# Fitting a minibinder to an SSB domain

The surface to be covered is mostly β-strand: the N-terminal strand of the target and its neighbours, where hydrophobic side chains sit among arginines. It belongs to the SSB domain of single-stranded DNA-binding protein 2 from *Chlorobaculum tepidum*.

Target sequence: INSVIIAGNLTKDPVFRQTNSGGTPVVNFSIACNRRFRDSNHQWQEDVCYVGVVAWNKLAESCRDNLRKSSAVLVDGELQSRTWKAQDGTSRTVVEIKARRIQFLN

Starting minibinder, 77 residues: SNFNLLLHLSDDGQLMLFFAEDVFEVDLGKLSVEEQIEEVERIKARIEEYEEDPEYRRIARFVAEALEEIIEELRSQ

Modelled complex:
């Protein structure tokens, strides 16, 4: 099982494309997720996490039509990794969420 | 301000859920499948209590649905 749910706000407008091979709709965007917690000194602290999201097909079209920079979302999906070679020859890996469901939060 | 929400269930069975001020951490990998289902059901029930609060209702339903899908997947094993 590989499941993730996260809430956050889009950092930029989503990027919508269609694949060259089949014209399949795909959308990419990043969200900022803030988390608050108490440290050992009983003081509130905040972390910010940035995570990429990819959505396909009808979900991608829905994101294109409903989301913009700063939009709030709930994302349910699975983590996946992408690996590529950077220009310096090193392998780079990024982890992103392949969305199953997205709830738009206004 | 911002609502704490993170669910992560890793391939080795670590479940972490932050929901508002609640934190659940369970090492499902140390449990039988039946015990895994019971633990996720208990978490789901706690999240469903938030549905009585209008501020959390939509988010709680969203999370509860995801936990139910995890339960269904565990039952298929």
């Amino acid at each position: 099982i590989n499941s993730v749910i996260i809430a956050g706000n889009l950092t930029k407008d989503p990027v919508f494309r269609q694949t060259n091979s089949g014209g399949t709709p795909v959308v990419n965007f990043s969200i900022a997720c803030n988390r608050r917690f108490r440290d050992s000194n009983h003081q509130w602290q905040e972390d910010v996490c940035y995570v990429g999201v990819v959505a396909w097909n009808k979900l991608a079209e829905s994101c294109r039509d409903n989301l913009r920079k700063s939009s709030a979302v709930l994302v349910d999906g699975e983590l996946q990794s992408r690996t590529w070679k950077a220009q310096d020859g090193t392998s780079r890996t990024v982890v992103e969420i392949k969305a199953r469901r997205i709830q738009f939060l206004n | 301000s911002n609502f704490n929400l993170l669910l992560h269930l890793s391939d080795d069975g670590q479940l972490m859920l932050f929901f508002a001020e609640d934190v659940f951490e369970v090492d499902l990998g140390k449990l039988s499948v039946e015990e895994q289902i019971e633990e996720v059901e208990r978490i789901k029930a706690r999240i469903e209590e938030y549905e009585e609060d209008p501020e959390y209702r939509r988010i709680a339903r969203f999370v509860a649905e995801a936990l139910e899908e995890i339960i269904e997947e565990l039952r298929s094993q």

Every structure and every effect on binding described here comes from computation, not experiment. Each design makes two swaps in the incumbent, the best binder so far. Target residues are always marked as such; all others are the binder's.

## The binder's strands and nearby positions

Problem: In which direction does N2→D/H8→Y push predicted binding?

Solution: Nowhere; it stays about level. The starting binder has no reliably modelled position on the target, so there are no old contacts to compare. In the new design, loop residue D2 grazes target R36, and Y8 in the first strand rests against target V4 and L79. The start remains the incumbent.

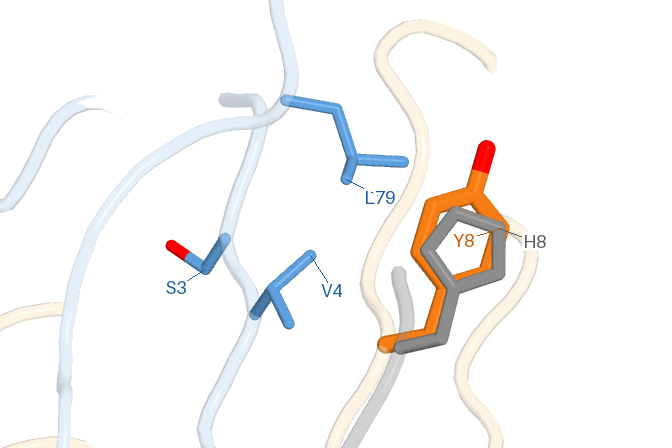
H8→Y beside target S3, V4 and L79, with the old side chain gray, the new one orange and target residues blue. Dashes in these pictures mark polar contacts in a single prediction; the text goes by what most predictions agree on, which may be fewer bonds.

Problem: Is it true that L5→V/E73→R would leave predicted binding unaffected?

Solution: Yes, essentially. One swap shortens a side chain in the first strand and the other reverses a charge in the second helix. The binder's placement is uncertain both before and after, and neither swap is kept.

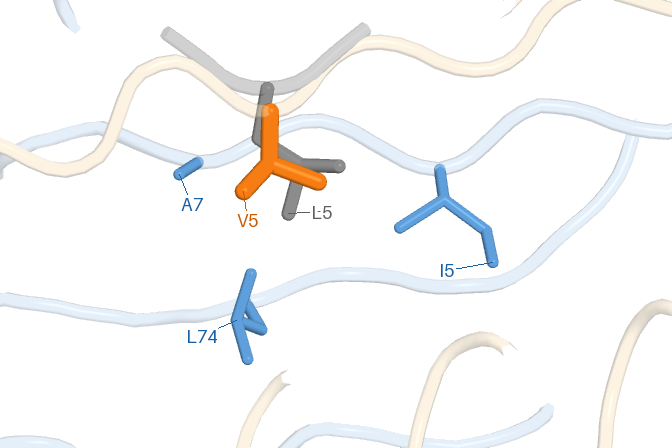
L5→V with target I5, A7 and L74.

Problem: Should L7→M/V23→Q be avoided?

Solution: No, it boosts predicted binding greatly, and this design becomes the incumbent. The binder now has a defined position. In the first strand, M7 lies against target S3 and I5 and forms a backbone hydrogen bond with the latter, as paired β-strands do. In the third strand, Q23 contacts target F37 and hydrogen-bonds to the backbone of target R38. Flexible methionine may fit where branched leucine does not, and glutamine offers an amide that valine lacks, but the credit cannot be divided.

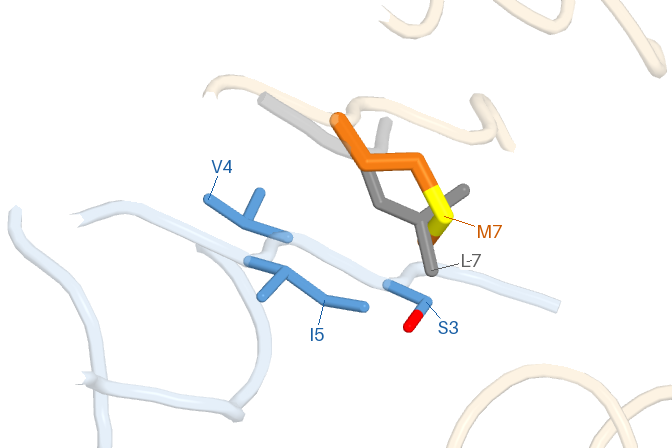
L7→M alongside target S3, V4 and I5.

Problem: Which way does D11→S/F18→Y move modelled binding?

Solution: Upward, and both swaps are carried forward. Loop residue 11 keeps its backbone hydrogen bond with target I1. In the second strand, Y18 sits against target R35 and F37 as phenylalanine does, and adds a hydrogen bond to that arginine. The new hydroxyl is a plausible source of the gain, though removing the charge at position 11 may also matter.

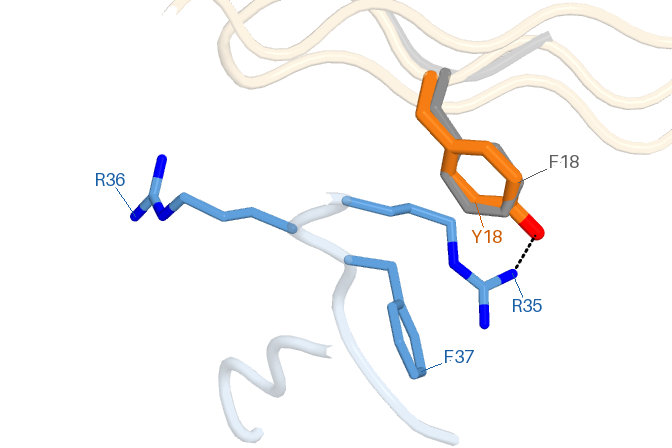
F18→Y near target R35, R36 and F37.

Problem: Would M7→W/S10→Y leave predicted binding as it is?

Solution: No, it would drop sharply, so the incumbent stands. W7 keeps the backbone bond but lies across target V4, I5 and I6, where methionine meets target S3 and I5. S10 only skims target I1, whereas Y10 contacts target I1, N2 and S3 and adds hydrogen bonds. Elsewhere, N4 shifts from target R36 to target N34 and R35, and L5 loses its packing against target A7. The large rings may displace the strand, costing more than their new contacts return.

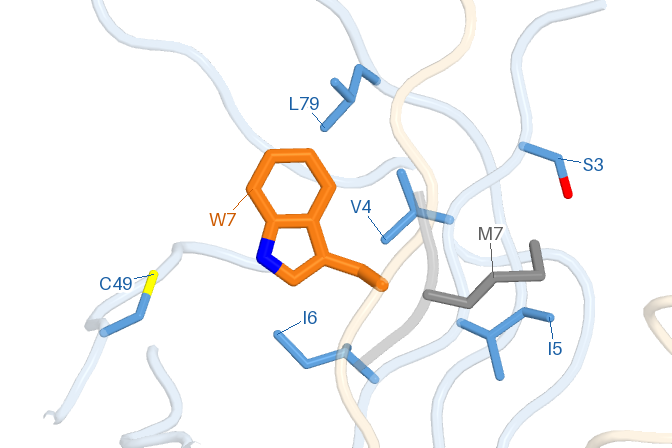
M7→W among target S3, V4, I5, I6, C49 and L79.

Problem: Is L5→T/Q23→S a pair to avoid?

Solution: Yes, computed binding falls steeply, and the pair is discarded. T5 retains its packing and backbone bond with target A7 but loses leucine's contacts with target I5 and I6. Q23 reaches target F37 and R38, while S23 holds nothing consistently. L6 and L9 also lose packing, although R58 gains a hold on target L105. Serine is probably too short, and threonine may be too polar for its hydrophobic surroundings.

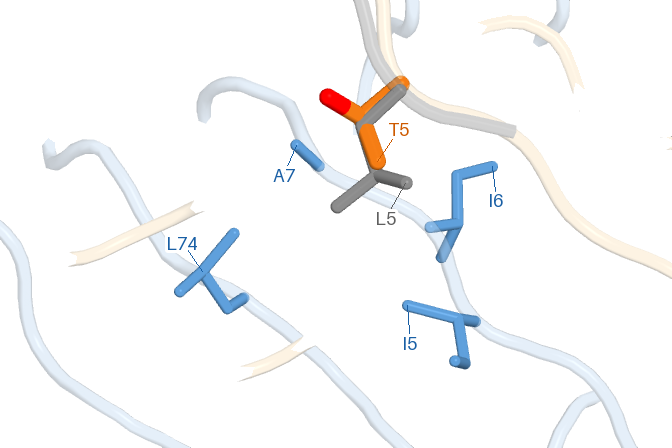
L5→T facing target I5, I6, A7 and L74.

## The second helix, the loops and the paired strand

Problem: In which direction does F3→Y/R58→E push predicted binding?

Solution: Neither up nor down to speak of, and the incumbent stays. In the N-terminal loop, Y3 settles against target L105, which F3 only brushes. In the second helix, position 58 trades a hydrogen bond to the backbone of target F104 for one to target Q103, and packs against target Q103 and L105. E65 gains contact with target R101, but S11 loses its bond to target I1 and Q23 leaves target F37. Gains and losses appear to cancel.

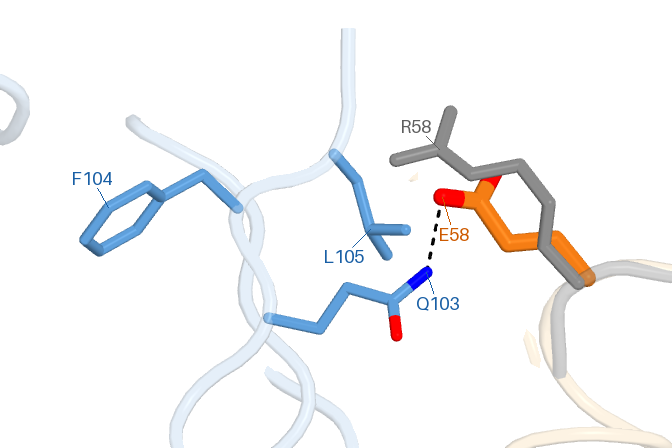
R58→E next to target Q103, F104 and L105.

Problem: Is it true that N4→D/L5→W would make no difference to modelled binding?

Solution: No, it would plunge, and the design is dropped. In the incumbent, N4 hydrogen-bonds to the backbone of target R36 and L5 fits against target I5, I6 and A7. After the swaps, the binder can no longer be placed with confidence. Tryptophan may crowd the paired strands, and aspartate lacks asparagine's side-chain hydrogen-bond donor; either could be responsible.

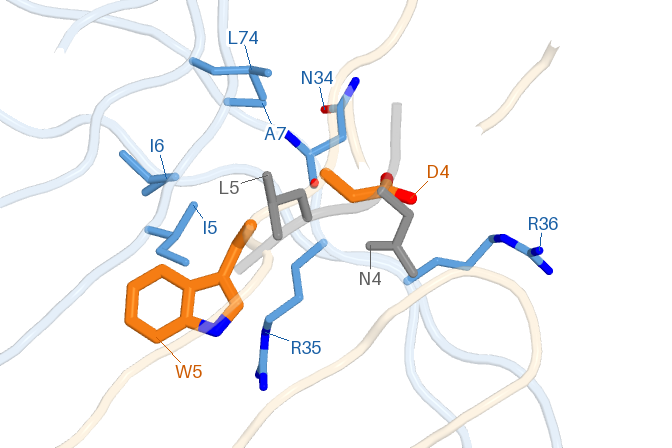
N4→D/L5→W with target I5, I6, A7, N34, R35, R36 and L74.

Problem: Should a designer steer clear of L5→V/Q23→P?

Solution: Yes, predicted binding drops a long way, leaving the incumbent in place. V5 keeps the backbone bond with target A7 but none of leucine's packing. P23 gives up target F37 and R38, and the hydrogen bonds from N4 to target R36 and from Y18 to target R35 disappear too. Proline has neither glutamine's reach nor a backbone NH, so it may distort the third strand and unsettle its neighbours.

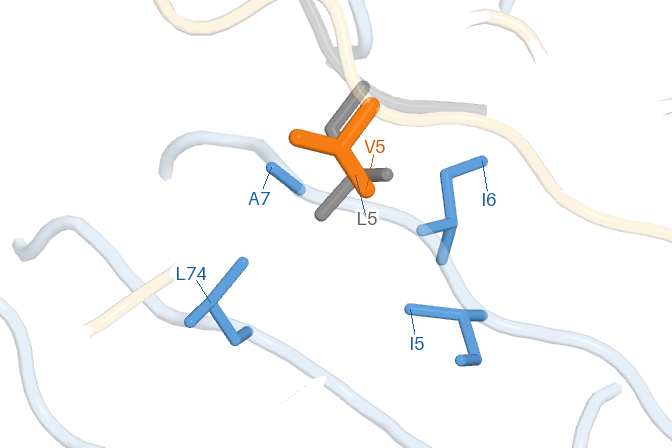
L5→V beside target I5, I6, A7 and L74.

Problem: Where does L5→V/S10→D send computed binding?

Solution: Upward, making this the incumbent. V5 keeps its packing and backbone bond with target A7 while exchanging target I5 and I6 for target L74. D10, like serine, only skims target I1. I59 gains contact with target L105, and Q23 loses target F37. Valine suits β-strands and may help the binder settle, while aspartate may complement the arginine-rich surface, but neither is tested alone. Since valine is acceptable here, proline looks the likelier cause of the previous design's loss.

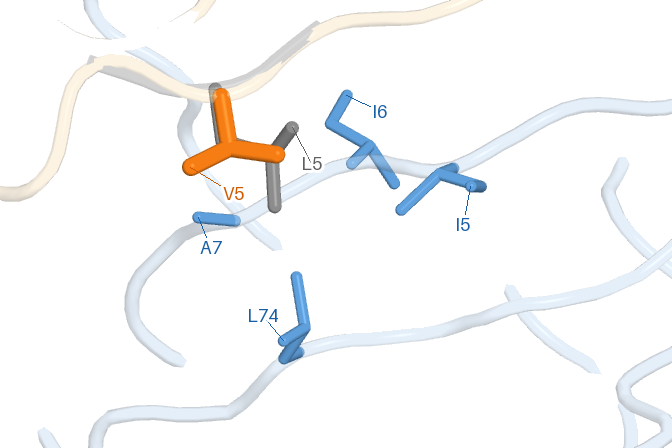
L5→V shown with target I5, I6, A7 and L74.

Problem: Is predicted binding indifferent to R58→E/E73→K?

Solution: Yes, more or less, and the incumbent is unchanged. R58 lightly touches target Q103, F104 and L105, and E58 grazes only the first. Position 73 rests on target I1 as either glutamate or lysine, suggesting that its hydrocarbon stem matters more than its charge. A new backbone hydrogen bond from E21 to target R38 brings no evident net benefit.

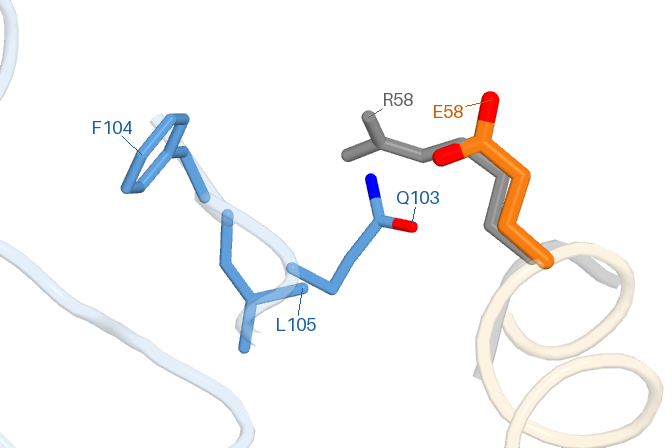
R58→E near target Q103, F104 and L105.

Problem: Should S11→V/E21→V be avoided?

Solution: Yes, modelled binding drops, and the swaps are not kept. Both loop positions preserve their contacts, V11 bonding to the backbone of target I1 and V21 leaning on target W44. V21 even adds a backbone hydrogen bond to target R38, and S1 reaches target G8 and N9. Binder L74 does lose target I1, but the contacts do not clearly explain the decline.

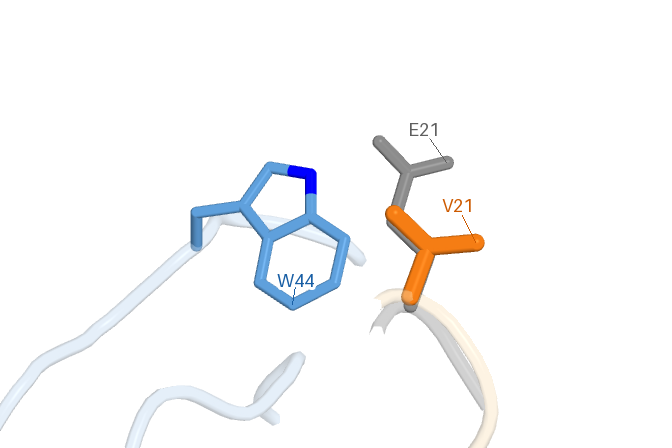
E21→V beside target W44.

Problem: In which direction does H8→R/L17→F push predicted binding?

Solution: Upward, and the design takes over as incumbent. R8 keeps histidine's contact with target L79 but not with target V4. Position 17, in the second strand, has no lasting target contact before or after, and F62 loses target I5. These contacts do not account for the gain. Phenylalanine might improve the binder's internal packing, but that is conjecture.

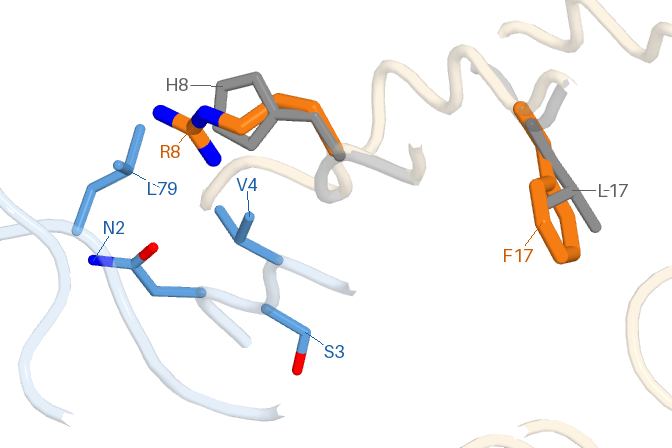
H8→R/L17→F with target N2, S3, V4 and L79.

Problem: Is it true that M7→Y/R58→W would leave computed binding unaffected?

Solution: No, it would fall heavily, and the design is set aside. In the incumbent, M7 fits against target S3 and I5, while R58 just brushes target Q103 and F104. With the two rings, no dependable placement remains. Position 7 is the stronger suspect, since tryptophan there also accompanies a large loss, though W58 cannot be cleared.

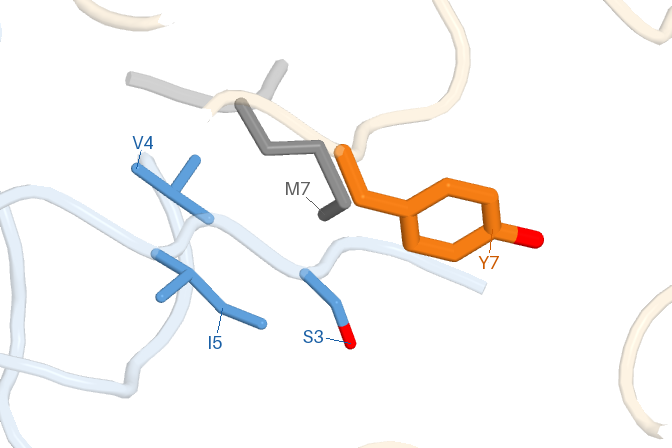
M7→Y alongside target S3, V4 and I5.

## The whole interface

The best design carries L5→V/L7→M/H8→R/S10→D/D11→S/L17→F/F18→Y/V23→Q. It has a confidently modelled interface and is predicted to bind far better than the start.

Its sequence: SNFNVLMRLDSDGQLMFYFAEDQFEVDLGKLSVEEQIEEVERIKARIEEYEEDPEYRRIARFVAEALEEIIEELRSQ

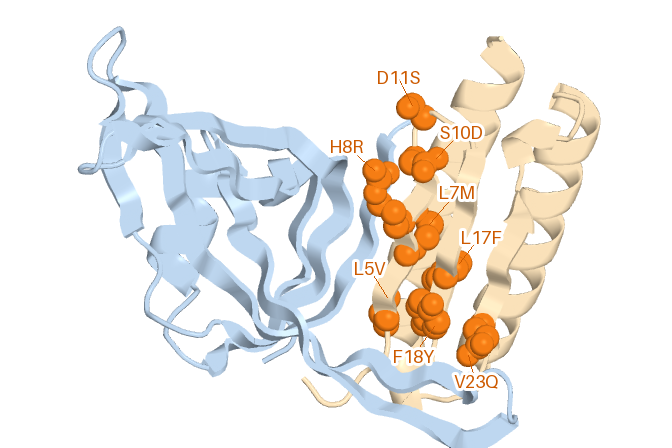
The final complex, with the target pale blue, the binder pale orange and side chains that differ from the start as orange spheres.

The predictions favor a binder that pairs with the target's N-terminal strand, with backbone hydrogen bonds from positions 5, 7, 9 and 11 to target A7, I5, S3 and I1, respectively. They favor hydrophobic side chains without rings at the first three of these: valine or leucine at 5, flexible methionine at 7 and the untested leucine at 9.

Beside the strand, they favor side chains that both pack and hydrogen-bond: asparagine at 4 for target R36, tyrosine at 18 for target R35 and F37, and glutamine at 23 for target R38. The second helix supplies hydrophobic cover through I59, F62, V63 and A66, plus a salt bridge from E65 to target R101, and appears to tolerate charge reversal at 58 and 73.

Every swap comes in a pair, so individual blame is uncertain. Still, the predictions argue against aromatic rings at 7, tryptophan or threonine at 5, serine or proline at 23, and valines together at 11 and 21.